# Designing a nanobody against a CspA family cold shock protein

The target is a CspA family cold shock protein from Bradyrhizobium.

Target sequence: MLEGTIKTYHGDRAFGFIRPDSGDTDVFFHLKSFSPGVTPEAGTRVCFNLAPDQRSGKRQAVSVRVVANVHSAPVLTRYVRSPRLPR

Starting nanobody, numbered sequentially along its chain: QLQLVESGGGLVQAGGSMRLSCAASGTIDDYEVGWHRQAPGKQRELVARITYVSTKYDDSVKGRFTISRDNTKNTVYLQMNSLKVEDTAVYYCAAVLPGPDYDPDDPYDYWGQGTQVTVSS

All structures and binding outcomes here are computed, not measured.

## 1. Position 100

Would a design with P to A at position 100, in the binder's CDR3, be preferred over the starting sequence?

Result: No; neither is predicted to bind better. Binder P100 rests against target F28, D53 and K58. The alanine design cannot be placed reliably, so contacts do not explain the tie. The starting nanobody remains the parent sequence.

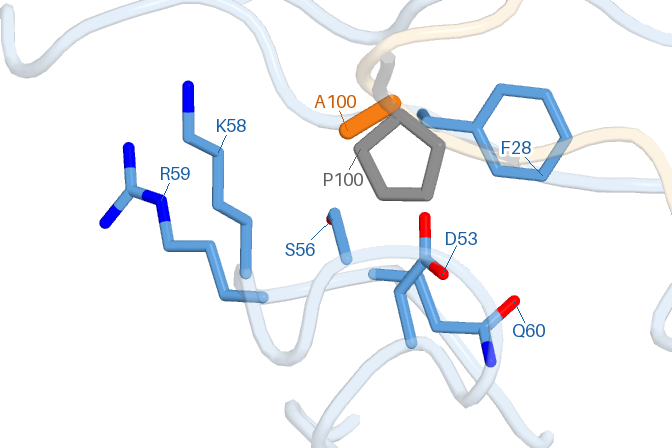
P to A at position 100, with the old side chain gray, the new one orange, and target residues including F28, D53 and K58 blue. Only one of the repeated predictions is pictured each time, with dashes for its possible hydrogen bonds; the discussion ignores those that don't recur across predictions.

## 2. Positions 52, 100 and 101

Could Y to V at position 52, P to D at position 100 and D to L at position 101 together boost affinity?

Result: No, they likely reduce predicted binding. In the parent sequence, Y52 of CDR2 nestles against target A14, H30, L31 and K32, while P100 and D101 both meet target K58. Valine may be too small to replace the ring, but without a dependable pose, no single swap can be blamed.

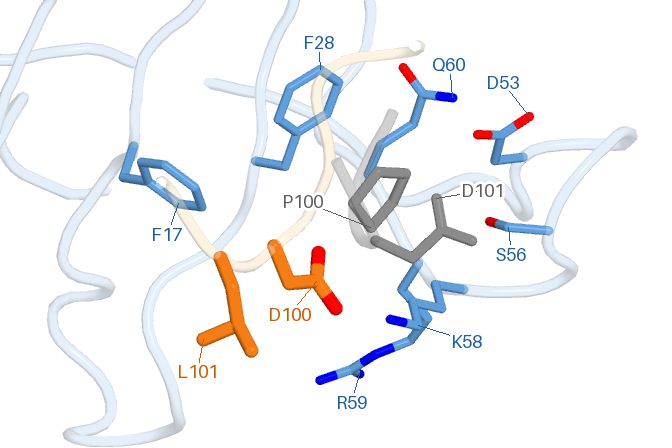
P to D at position 100 and D to L at position 101, near target F28, D53 and K58.

## 3. Positions 53, 100 and 109

Is combining V to Y at position 53, P to N at position 100 and D to K at position 109 harmful or helpful?

Result: Harmful, by prediction. Binder V53 originally touches target A14, and binder D109 forms a salt bridge with target R55. Lysine could turn that attraction into repulsion, although the new pose is uncertain and the swaps are not separated.

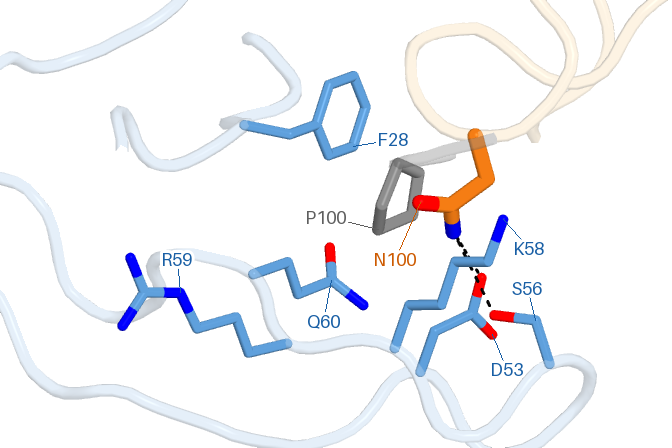
P to N at position 100, with target F28, D53 and K58.

## 4. Position 109

Would D to E at position 109 be preferred over the parent sequence for engaging the target?

Result: No; computed binding is about equal, and the swap is not kept. Binder E109 keeps the salt bridge to target R55 but no longer lies against it, while binder D29 gains a bridge to target K32. Either acid appears to serve.

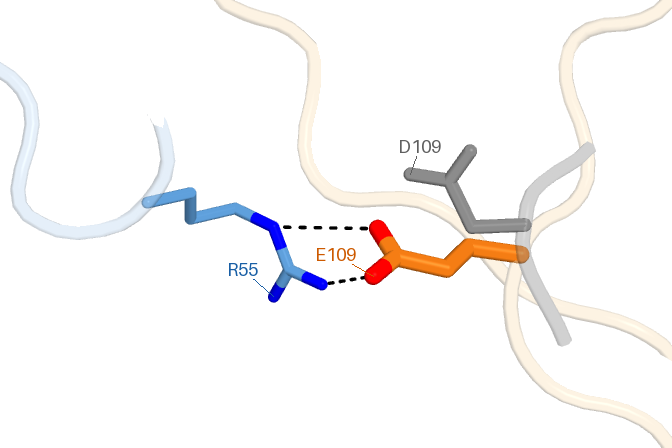
D to E at position 109, beside target R55.

## 5. Position 32

Could E to D at position 32, in CDR1, boost the binder's affinity?

Result: No, predicted binding stays about level, so the binder retains E32. Both acids form a salt bridge with target R13, whose long, flexible side chain can probably accommodate the shorter partner.

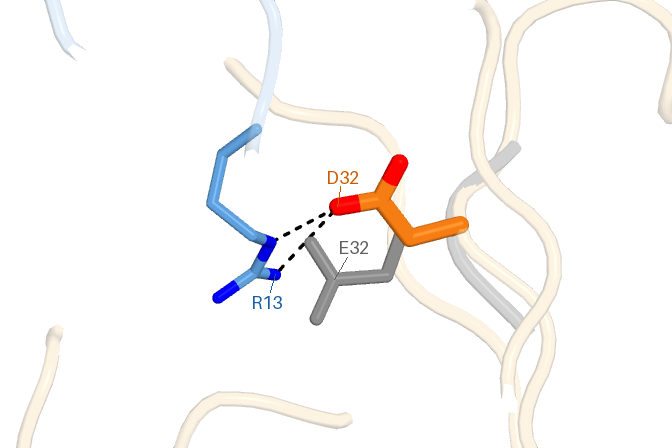
E to D at position 32, beside target R13.

## 6. Position 97

Is L to R at position 97, in CDR3, harmful or helpful to the complex?

Result: Helpful, with a large predicted gain, and this design becomes the parent sequence. The leucine only grazes target R55, and the arginine only grazes target D53. Binder D29 takes over from D30 in bridging to target K32, while binder R49 and D101 lose their packing against target R13 and K58, respectively. A positive charge near target D53 may help, but such light contact does not explain so large a gain.

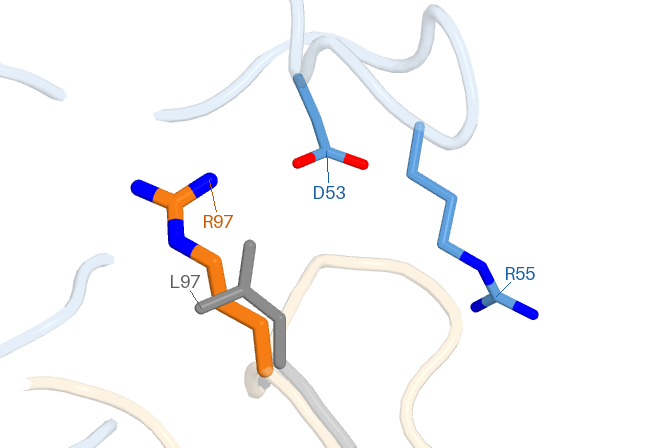
L to R at position 97, with target D53 and R55.

## 7. Position 100

Would P to D at position 100 be preferred over the parent sequence, which now carries R97?

Result: No, the parent sequence is predicted to bind better. Binder D100 forms a salt bridge with target K58 and touches target F17, but gives up proline's contacts with target F28 and D53. Binder P98 also leaves target H30, which binder D30 now meets. The added charge pair apparently fails to repay the lost packing here.

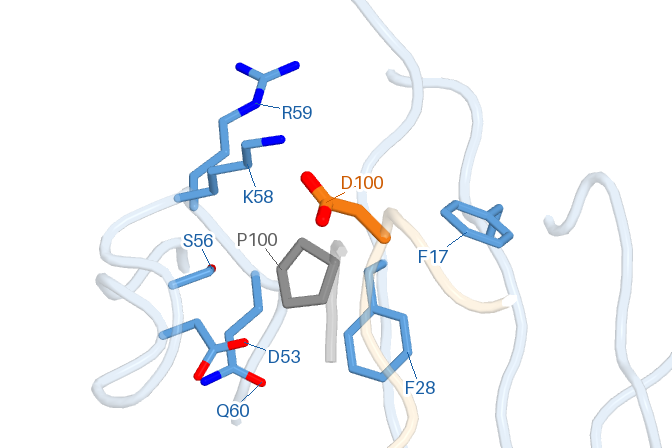
P to D at position 100, among target F17, F28, D53 and K58.

## 8. Position 99

Could G to F at position 99, in CDR3, strengthen the binder's hold on the target?

Result: No, predicted binding falls sharply. Glycine just brushes target F28, and even the bulky ring only skims target F28 and K58. The binder shifts, and its P100 loses target D53 and K58, although its R97 gains a bridge to that aspartate. The loop may need glycine's small size or backbone freedom.

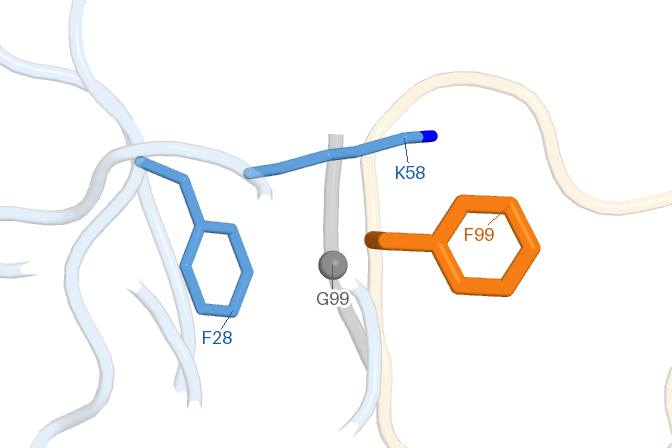
G to F at position 99, near target F28 and K58, with the old binder overlaid on the new pose.

## 9. Position 108

Is Y to D at position 108, in CDR3, harmful or helpful?

Result: Helpful in the prediction, so D108 joins R97 in the parent sequence. Neither tyrosine nor aspartate touches the target consistently here, so contacts offer no explanation. Longer-range attraction to this arginine- and lysine-rich site is one possibility.

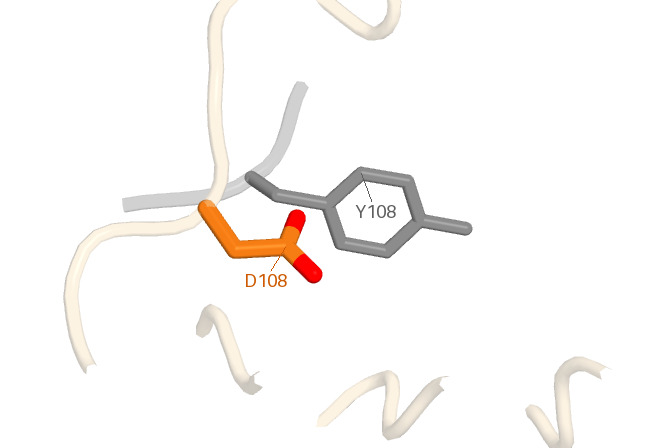
Y to D at position 108, with no target residue near enough to draw.

## 10. Position 52

Would a design with Y to F at position 52 engage the target better than the parent sequence?

Result: No, the parent sequence has better computed binding. Both rings sit against target A14, H30, L31 and K32. The swap removes only a hydroxyl group, and these unchanged contacts do not reveal why that matters.

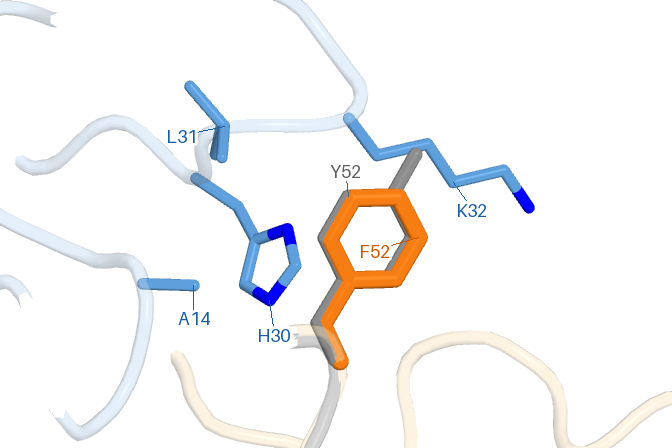
Y to F at position 52, against target A14, H30, L31 and K32.

## 11. Position 100

Could P to D at position 100 boost affinity now that the binder carries D108?

Result: No, it again reduces predicted binding. Proline's packing against target F28, D53 and K58 gives way to a salt bridge with that lysine. The pose moves: binder T27 and D30 reach target R55, but binder Y102 loses its hydrogen bond to target R13. The new polar contacts seem insufficient in this setting.

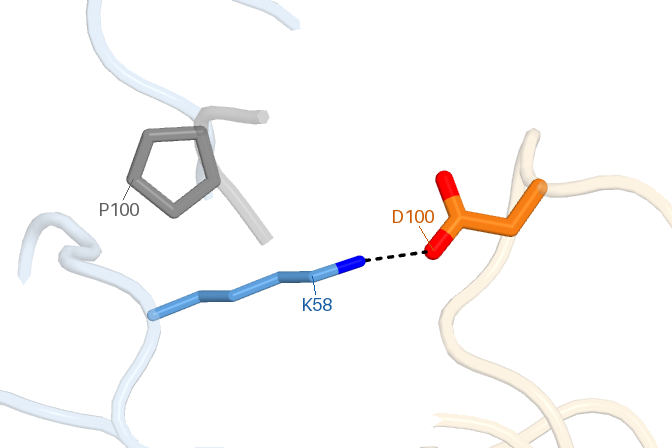
P to D at position 100, beside target K58, with the old binder superimposed on the new pose.

## 12. Position 101

Is D to P at position 101 harmful or helpful to the complex?

Result: Harmful, with a large predicted loss. Binder D101 sits near the like-charged target D53, but it also bridges to target R55 and leans on target S56. Proline makes no lasting contact. Losing those interactions, perhaps along with loop flexibility, probably outweighs any relief from repulsion.

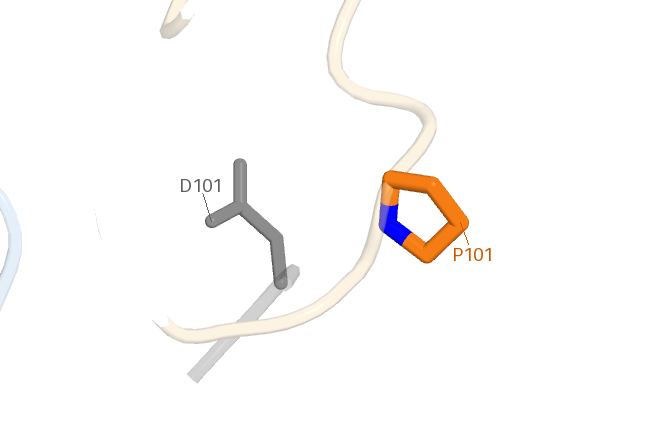
D to P at position 101, with the old binder overlaid on the new pose and no target residue close enough to show.

## 13. Position 53

Would V to L at position 53, in CDR2, be preferred over the parent sequence?

Result: No, the parent sequence is expected to bind better. Binder V53 fits against target D12 and A14, whereas leucine reaches target L31 instead. Binder K56 gains a bridge to target D12, and binder D101 leaves target S56. The compact valine may simply fit this spot better.

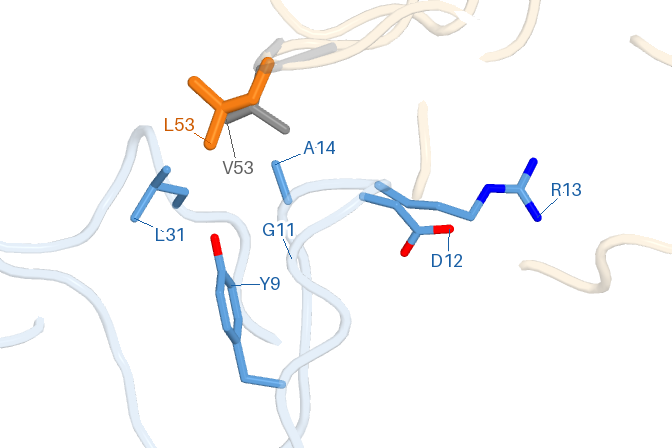
V to L at position 53, near target D12, A14 and L31.

## 14. Position 98

Could P to K at position 98, in CDR3, boost affinity for the target?

Result: No, modelled binding is far weaker. Lysine preserves proline's contact with target F15 but brings a positive charge close to target R13. The binder repositions, its Y52 losing target A14 and its Y102 no longer lying against target R13. Repulsion and a looser loop are both plausible causes.

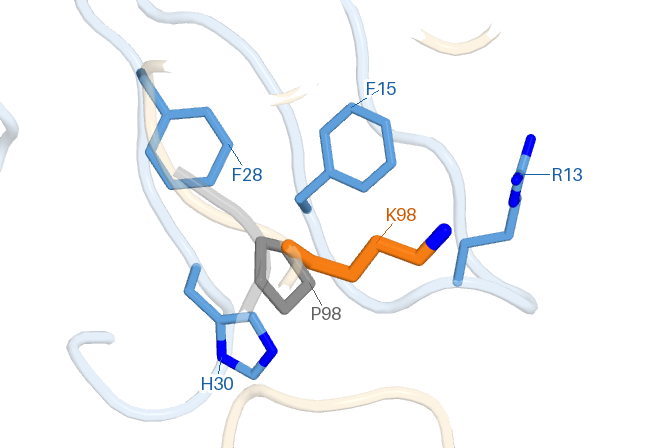
P to K at position 98, with target R13, F15, F28 and H30.

## 15. Positions 52, 100 and 109

Is combining Y to F at position 52, P to D at position 100 and D to N at position 109 harmful or helpful?

Result: Helpful, by prediction, and all three swaps enter the parent sequence. Binder F52 keeps the tyrosine's neighbors, D100 trades proline's packing for a bridge to target K58, and N109 gives up the bridge to target R55. The pose shifts, adding backbone hydrogen bonds from binder Q1 and T27 to target R55, and from binder D30 to target H30.

The first two swaps each lose alone against the same parent sequence, and the third is never isolated. Their effects appear to depend on one another, so the credit belongs to the combination.

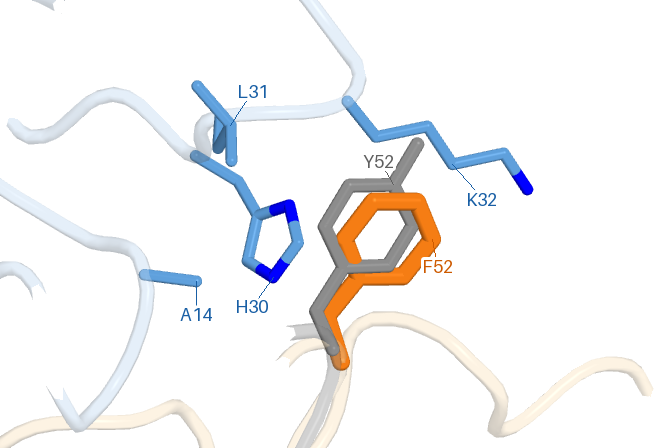
Y to F at position 52, with target A14, H30, L31 and K32.

## 16. Positions 54, 97 and 98

Would a design with S to R at position 54, R to Y at position 97 and P to F at position 98 be preferred?

Result: No, the parent sequence is predicted to bind far better. There, binder S54 hydrogen-bonds to the backbone of target D12, R97 lies on target F28, and P98 meets target F15. The swaps may disrupt any of these, but no trustworthy pose emerges to show which.

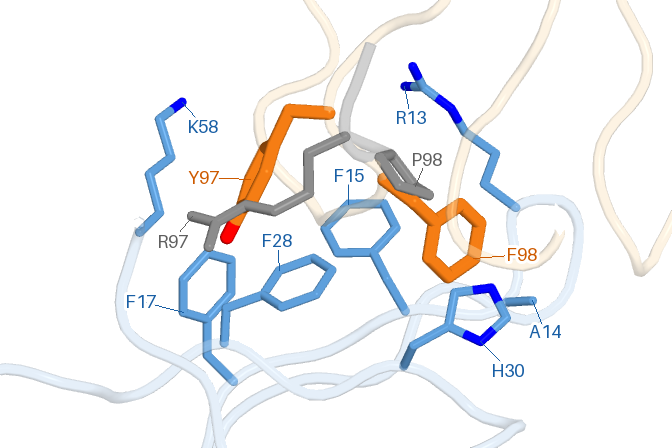
R to Y at position 97 and P to F at position 98, laid onto the earlier pose near target F15, F28 and K58.

## 17. Positions 29, 31 and 110

Could D to R at position 29, Y to F at position 31 and Y to F at position 110 boost affinity?

Result: No, predicted binding drops steeply. Binder D29 pairs with target K32, while Y31 and Y110 hydrogen-bond to target D53 and the backbone of target R55, respectively. Reversing the charge and removing the hydroxyls could break these links, though the pose is unresolved and each swap's share is unknown.

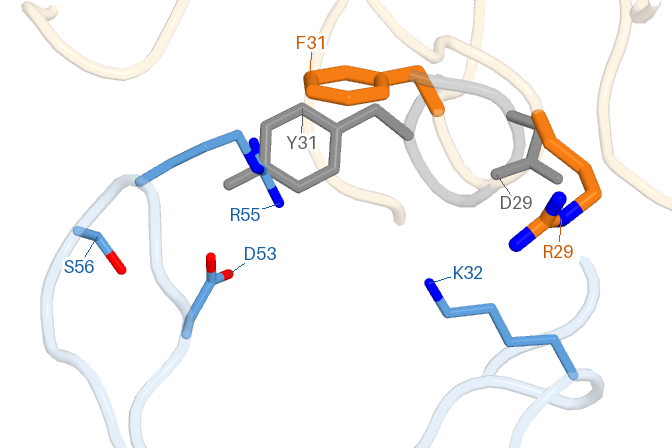
Y to F at position 31 and D to R at position 29, with target K32, D53 and R55.

## 18. Position 98

Is P to R at position 98 harmful or helpful to the complex?

Result: Harmful, by a wide predicted margin. Arginine leaves target F15 for target F28 and K58 and hydrogen-bonds to the backbone of target R59, placing its charge beside the lysine's. Binder Q1 and T27 lose their bonds to target R55. With lysine also faring poorly, positive charge seems a bad substitute for this proline.

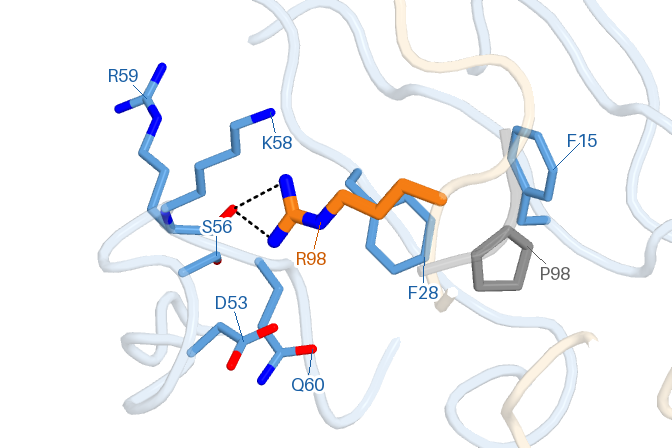
P to R at position 98, among target F15, F28, K58 and R59.

## What this target wants from a binder

Design 15 is the best overall, with predicted binding far better than the start. It carries F52, R97, D100, D108 and N109.

Final sequence: QLQLVESGGGLVQAGGSMRLSCAASGTIDDYEVGWHRQAPGKQRELVARITFVSTKYDDSVKGRFTISRDNTKNTVYLQMNSLKVEDTAVYYCAAVRPGDDYDPDDPDNYWGQGTQVTVSS

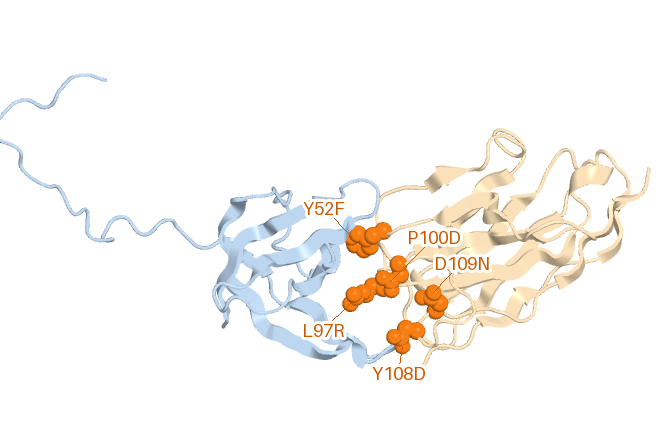
The whole final complex, with the target pale blue, the binder pale orange and the changed side chains as orange spheres.

The predictions favor acids facing the target's basic residues. In the confidently modelled final complex, binder D29 pairs with target K32, D30 with target R55, E32 with target R13, and both D100 and D108 with target K58. Either acid serves at binder position 32. The notable exception is binder R97, which brings the largest predicted gain and ends up against target F28.

They also favor close packing: a binder aromatic ring at position 52 against target A14, H30, L31 and K32, a compact valine at 53 against target D12 to A14, and proline at 98 on target F15. Binder hydroxyl groups appear useful too, with T51 and S54 bonding to the backbone of target D12, Y31 to target D53, and Y110 to the backbone of target R55.

In the binder, the predictions disfavor positive charge at 98, a bulky ring at 99, proline at 101 and a larger side chain at 53. They favor F52 and D100 as a set with N109, but neither one alone.